# Reshaping a minibinder against a DUF4304 protein

The target is a DUF4304 domain-containing protein from Bacteroidota: MGLFFKVSDDKLLEVRNKIFREKGIPALEKNGFRKSPFSTAWFGKDDIGGFTYQMCRLSQNTRLEIVETIIARGDRWIQIYLNIFELRPQVASPEQLKGVDGLKYDLPPNSLTRMRLRVDDFKGMPLFNFVEHKLKSFNSESGLKKRAEELGDLIEKDLTNIDSFIKKWHELHQPNVTDWSGNRVK

The starting design is a 70-residue minibinder: SVEERLDLLRAALRAADRPGAYWELRQAARVAKQFVREHGDAERARRAIREILPGFPRSAATLIPVVESA

A model of the two together, with the target as the first chain:
């Protein structure tokens, strides 16, 4: 069992996707995040064999906060990114952006302020023990289930506490000021 | 315009031309697919992209199937 236990890339992808759908999405929804309205946003399987989930919230200061999660084929990561925008003109709700082409939000220069949780938010803390959003090593099906539960608990904790990461984001960056299509404005 | 969209694709491919840039590669795939679908002459669009891709070897293997299936 343990000496020859192998898990396919499809299985690793499915395990991580199940974790995020069951633990990550609900934690973000409890914080008021909803599926992104942009026509270009993914909420499921993407074009290059992975899964991508873009969710957003309008903050009390009318900032668009975007959390984008990437589950890539061939690795063990759940990558979670945060970026924050001030839109001109302001929106009253994210639903006003329904159908808008959001591609530029994910490209330079806007992407330069994208903060990966548990990676970019620790850059000023080199002596920290670093805990990652990564499926740890396993040698059996029961080991895989244990590692998946651990990762799920970590993601649920972090996304329940998303406001702590948002605070860190503001310590590192300034909101991107753009029109609704992501074009920088003054 | 067609040239503006090609410039967007080049910018996306430049961002993806590094190890571990799945996020950027995914965006480049989106831009390329959109370019083909919105060009008006899909085969001319595919040819334009195929002429660009050799300059971005990390992306080429992933994006060729996306472009051909668009």
């Amino acid at each position: 069992m343990g000496l020859f236990f192998k898990v396919s890339d499809d299985k690793l992808l499915e395990v991580r996707n199940k974790i995020f759908r069951e633990k990550g999405i609900p934690a973000l929804e409890k914080n008021g995040f909803r599926k992104s309205p942009f026509s270009t946003a993914w909420f499921g399987k993407d074009d290059i064999g992975g899964f991508t989930y873009q969710m957003c919230r309008l903050s009390q200061n009318t900032r668009l906060e975007i959390v984008e999660t990437i589950i890539a084929r061939g690795d063990r990561w759940i990558q979670i990114y945060l970026n924050i925008f001030e839109l001109r003109p302001q929106v009253a709700s994210p639903e006003q952006l329904k159908g808008v082409d959001g591609l530029k939000y994910d490209l330079p220069p806007n992407s330069l302020t994208r903060m990966r949780l548990r990676v970019d938010d620790f850059k000023g803390m080199p002596l920290f023990n670093f805990v990652e959003h990564k499926l740890k090593s396993f040698n059996s099906e029961s080991g895989l289930k244990k590692r998946a539960e651990e990762l799920g608990d970590l993601i649920e904790k972090d996304l329940t506490n998303i406001d702590s990461f948002i605070k860190k984001w503001h310590e590192l960056h300034q909101p991107n000021v753009t029109d609704w299509s992501g074009n920088r404005v003054k | 315009s067609v040239e503006e969209r090609l410039d967007l694709l080049r910018a996306a491919l430049r961002a993806a031309d590094r190890p571990g840039a799945y996020w950027e590669l995914r965006q480049a795939a989106r831009v390329a697919k959109q370019f083909v679908r919105e060009h008006g002459d899909a085969e001319r669009a595919r040819r334009a992209i195929r002429e660009i891709l050799p300059g971005f070897p990390r992306s080429a293997a992933t994006l060729i199937p996306v472009v051909e299936s668009a």

The binder meets the target mainly through its second helix. The site combines hydrophobic side chains (Trp42, Ile48, Ile70, Tyr81, Leu103) with acidic ones (Asp46, Asp47, Glu68, Asp101, Asp106) and the basic Arg114. All structures and binding changes here are computational predictions, not observations.

Each trial makes one or more swaps in the parent sequence, meaning the best design so far, and is compared with it.

## The surface around target Ile70

The first trial is W23N. Binder Trp23, on helix 2, hydrogen-bonds to target Glu68 and lies against Ile70, Tyr81, Asp106, Ser111 and Arg114. The calculation rates the swap about level with the parent sequence, so Trp23 stays. Asparagine keeps only the Ile70 and Arg114 contacts, while binder Gln27 gains one with target Trp42. The large ring apparently contributes less than its footprint suggests.

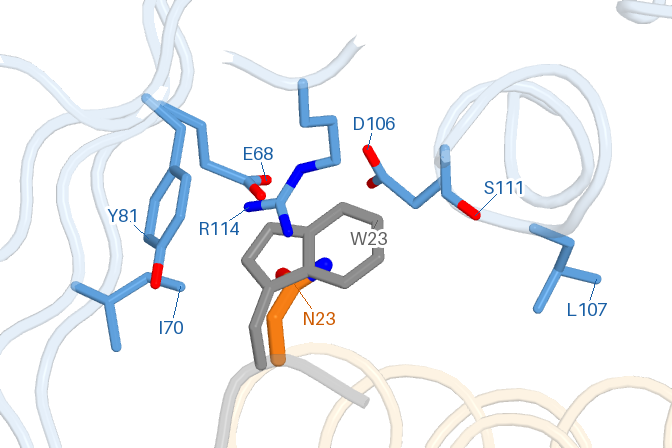
W23N near target Glu68, Ile70 and Arg114, with the old side chain gray, the new one orange and target residues blue. Dashes in these pictures mark polar contacts in a single prediction; the description keeps to bonds found in a majority of the models.

R26W replaces binder Arg26, which forms a salt bridge with target Glu68 and touches Trp42, Ile48, Thr52 and Ile70. This swap is disfavored by the calculation. The model cannot place the variant reliably, so the reason is uncertain, though a rigid indole may not fit where a flexible chain does.

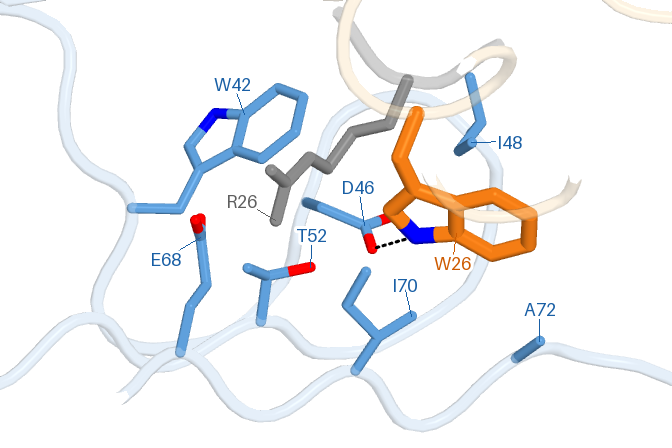
R26W among target Trp42, Ile48, Glu68 and Ile70.

L25I/R26E changes the same arginine along with binder Leu25, which rests against target Ile48. The calculation disfavors the pair and finds no dependable binding position. A glutamate near target Asp46 and Glu68 is plausibly repelled, but its effect cannot be separated from that of L25I.

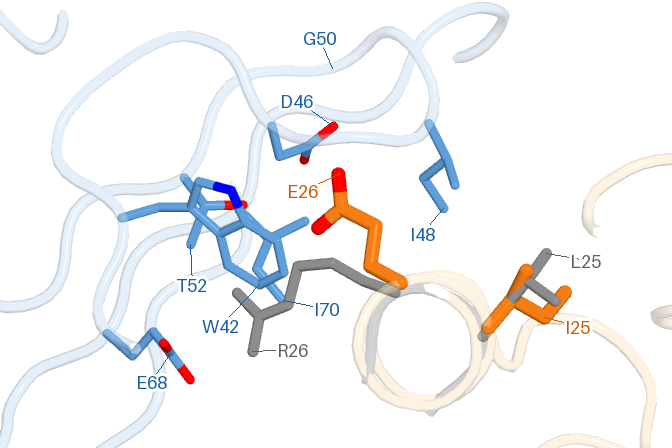
L25I/R26E laid onto the earlier design's pose, near target Asp46, Ile48 and Glu68.

W23R puts a positive charge in place of the binder ring lying between target Glu68 and Arg114. Predicted binding is about unchanged, and the starting design remains the parent sequence. Arginine touches target Ile70 and Arg114 and hydrogen-bonds to the Asp106 backbone. That bond may be offset by repulsion from Arg114 and by contacts lost elsewhere, including binder Leu8 with target Leu107.

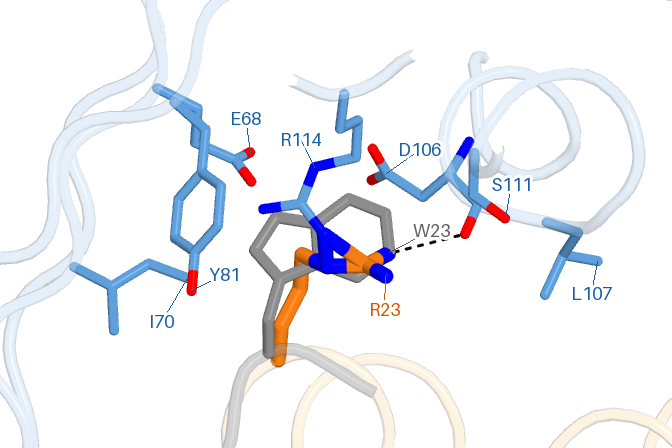
W23R beside target Ile70, Asp106 and Arg114.

## The acidic groups around target Trp42 and Leu103

R30K alters binder Arg30, which touches target Thr40, Trp42 and Leu103 and hydrogen-bonds to the Thr40 backbone. The calculation favors this swap, and it enters the parent sequence. Lysine gives up Thr40, keeps Trp42 and Leu103, and forms salt bridges with Glu68 and Asp106. Since the charge is unchanged, the gain probably comes from placing it better between these acids.

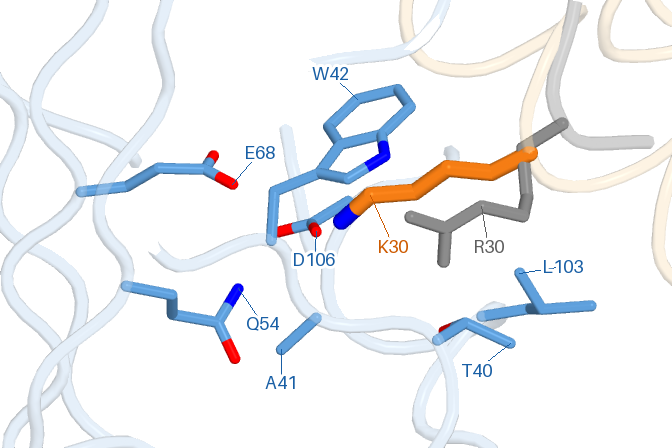
R30K with target Thr40, Trp42, Glu68, Leu103 and Asp106.

On helix 1, R5F replaces binder Arg5, which in the current parent sequence forms a salt bridge with target Asp101. The swap is disfavored. Phenylalanine only grazes target Leu103, which seems poor compensation for a lost charge pair.

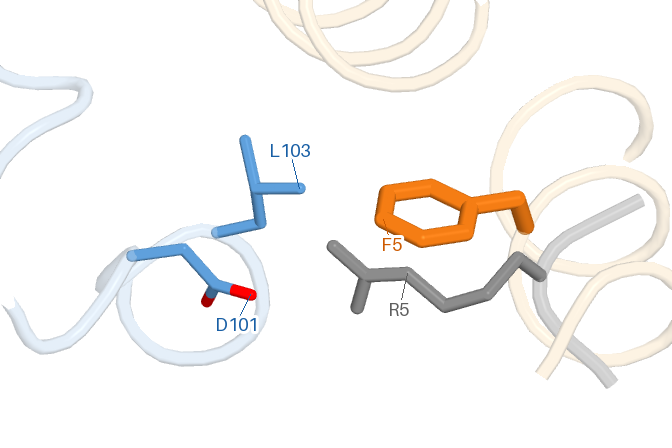
R5F near target Asp101 and Leu103.

Back on helix 2, K33R modifies binder Lys33, the salt-bridge partner of target Asp47. The calculation disfavors it. Arginine keeps the bridge and also rests against Asp47, while binder Gln27 gains a hydrogen bond to target Glu68, so the contacts do not explain the result.

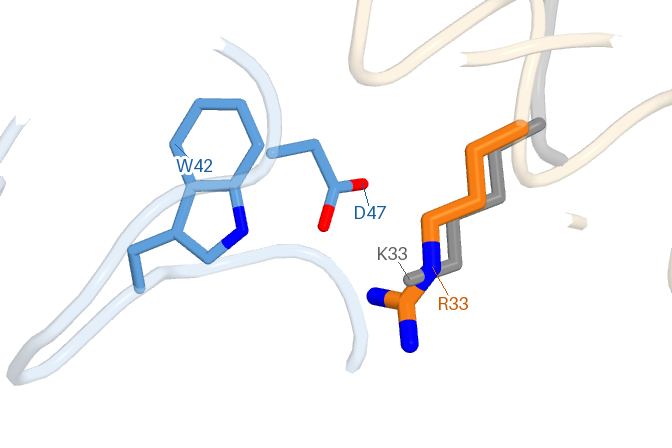
K33R beside target Trp42 and Asp47.

Q27E turns the amide of binder Gln27, which lies against target Asp106, into a carboxylate. This trial is disfavored, and the model settles on no trustworthy arrangement of the complex. With the shape nearly unchanged, repulsion from target Asp106 and nearby Glu68 is the likely cause.

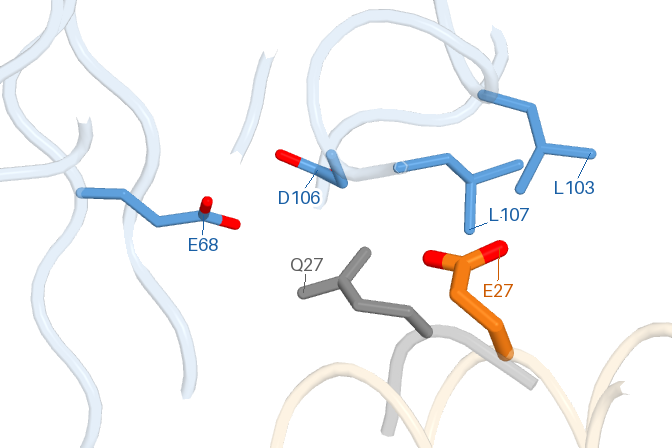
Q27E near target Glu68, Leu103 and Asp106.

R26I/K33Y removes two positive charges. Binder Arg26 now pairs with target Asp46 and Glu68, hydrogen-bonds to Thr52 and touches Trp42, Ile48 and Ile70, while binder Lys33 pairs with target Asp47. The calculation has no clear preference, so the parent sequence stands.

Ile26 keeps target Ile48 and Ile70, and Tyr33 leans on Asp47. Those salt bridges thus appear dispensable in this combination, perhaps because hydrophobic contact does much of the work at position 26. One swap could also be masking the other.

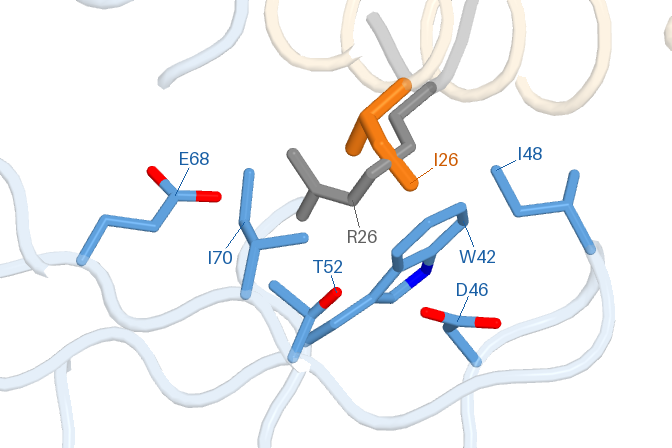
R26I among target Asp46, Ile48, Glu68 and Ile70.

Q34H changes binder Gln34, which at this stage touches target Thr40 and Leu103. The swap is favored by the calculation and joins R30K in the parent sequence. Histidine touches the same residues, and binder Glu38 no longer sits close to target Asp101. A better-fitting ring or relief of that repulsion could account for the gain, though neither is established.

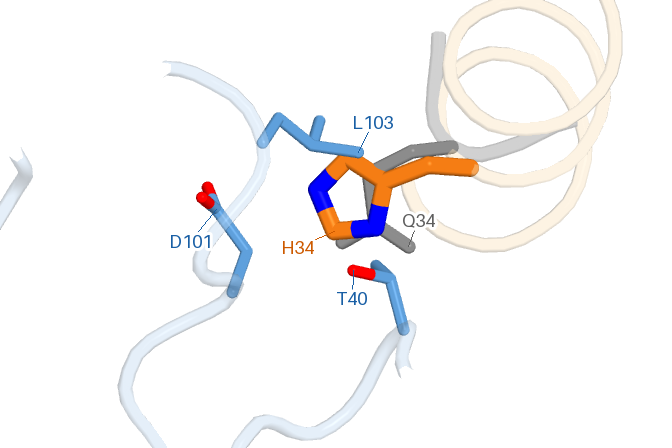
Q34H with target Thr40, Asp101 and Leu103.

K30A trims binder Lys30, now touching target Thr40, Trp42 and Leu103 and bridging Glu68 and Asp106, to a methyl group. The calculation disfavors the change. Alanine makes only marginal contact with Leu103, and both salt bridges vanish. Together with R30K, this suggests that the position benefits from lysine's particular reach and charge.

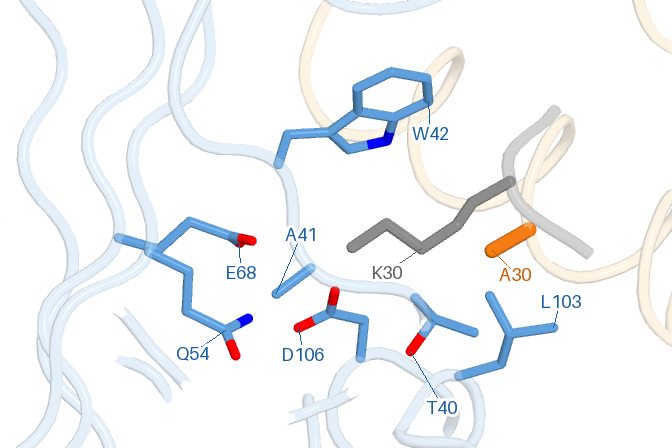
K30A near target Trp42, Glu68, Leu103 and Asp106.

## The stretch from target Leu103 to Arg114

E24Q neutralizes binder Glu24, which forms a salt bridge with target Arg114. It is disfavored by the calculation. Glutamine finds no lasting partner, and binder Trp23 loses contact with target Asp106. Even on a largely acidic site, a negative charge seems useful where it faces a basic residue.

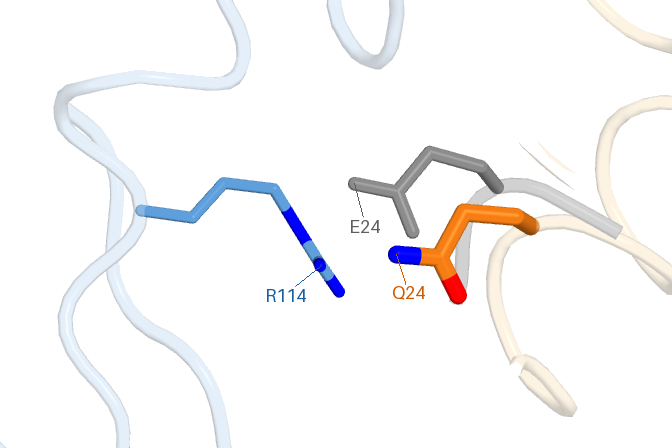
E24Q opposite target Arg114.

A15G/Q27M alters binder Ala15, on helix 1 against target Pro108, and binder Gln27, against target Asp106. The combination is disfavored. Glycine loses Pro108, methionine keeps Asp106, and binder Lys30 loses its bridge to target Glu68. Either loss could matter, as could glycine's tendency to destabilize helices, and the trial does not distinguish between them.

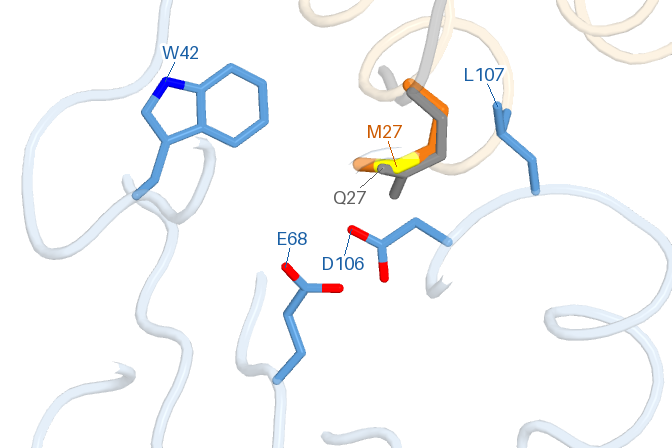
Q27M with target Trp42, Glu68, Asp106 and Leu107.

V31I/T62Q changes binder Val31, which touches target Leu103, and binder Thr62, which reaches target Ile48 from helix 4. The calculation disfavors this pair. Isoleucine adds a contact with target Leu107, but glutamine holds none consistently. Binder Ala15 also loses target Pro108, and binder Glu24 loses its bridge to target Arg114. These losses may outweigh the extra hydrophobic contact.

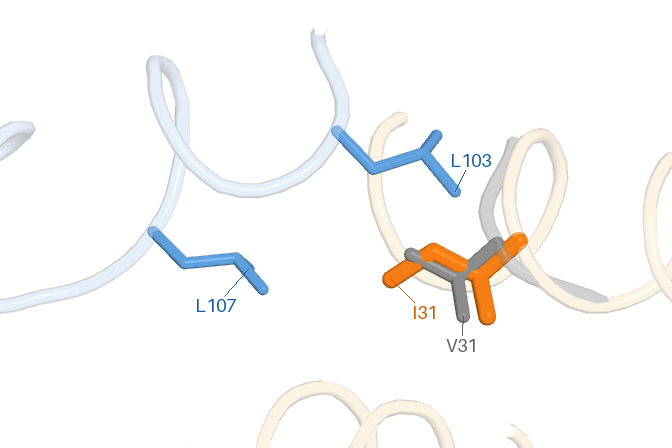
V31I beside target Leu103 and Leu107.

## The strand bearing target Gln79 and Tyr81

Y22N/W23Y changes two neighbors on helix 2. Binder Tyr22 touches the target in the starting design but has no stable contact in the current parent sequence, while binder Trp23 lies against target Glu68, Ile70, Tyr81, Asp106 and Arg114. The pair is favored by the calculation, and both swaps are kept.

Asn22 sits against target Ala72 and Gln79 and hydrogen-bonds to Asp75 and Gln79. Tyr23 retains Ile70, Tyr81 and Arg114, and binder Leu25 regains target Ile48. The new hydrogen bonds are a plausible source of the gain, with the smaller ring perhaps making room, but neither swap is tested alone.

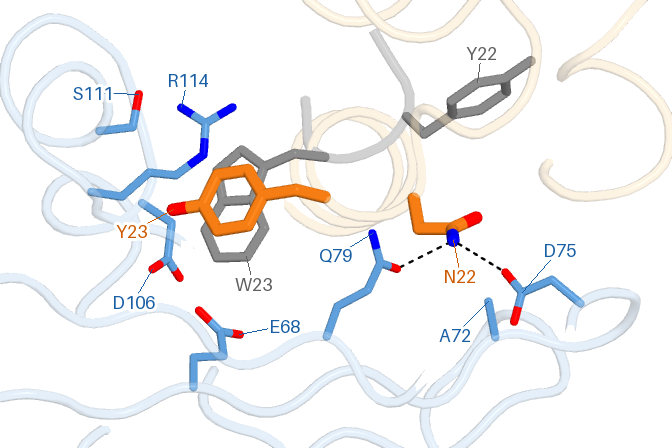
Y22N/W23Y with target Ala72, Asp75, Gln79 and Arg114.

## The whole interface

The best design carries Y22N/W23Y/R30K/Q34H: SVEERLDLLRAALRAADRPGANYELRQAAKVAKHFVREHGDAERARRAIREILPGFPRSAATLIPVVESA

The calculation favors it over the starting design by a large margin and models its interface with confidence.

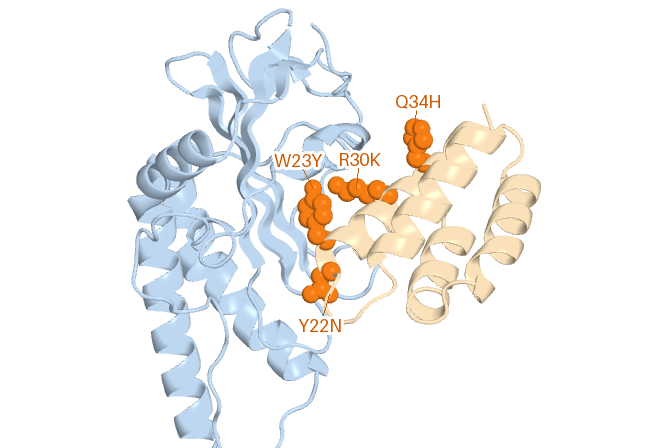
The final complex, with the target pale blue, the binder pale orange and side chains that differ from the start as orange spheres.

The predictions favor a binder whose second helix matches the target's charges locally. Lysine at position 30, paired with target Asp106 in the final model, is preferred to arginine or alanine. Glutamate suits position 24, opposite target Arg114, and lysine is preferred to arginine at position 33, opposite target Asp47. Position 26 lies against target Ile48 and Ile70 and accepts arginine or, at least alongside K33Y, isoleucine.

Around these, the model favors a small hydrogen-bonding asparagine at 22 together with tyrosine at the fairly tolerant position 23, and histidine at 34 against target Leu103. Binder Leu8, Leu25, Val31 and Thr62 add contacts with the target's hydrophobic side chains.

The predictions argue against an acid at 27 and probably at 26, against tryptophan at 26, and against removing the charges at 5, 24 or 30. They also caution against judging a swap by added contacts alone, since the placement of a side chain appears to matter more than how much it touches.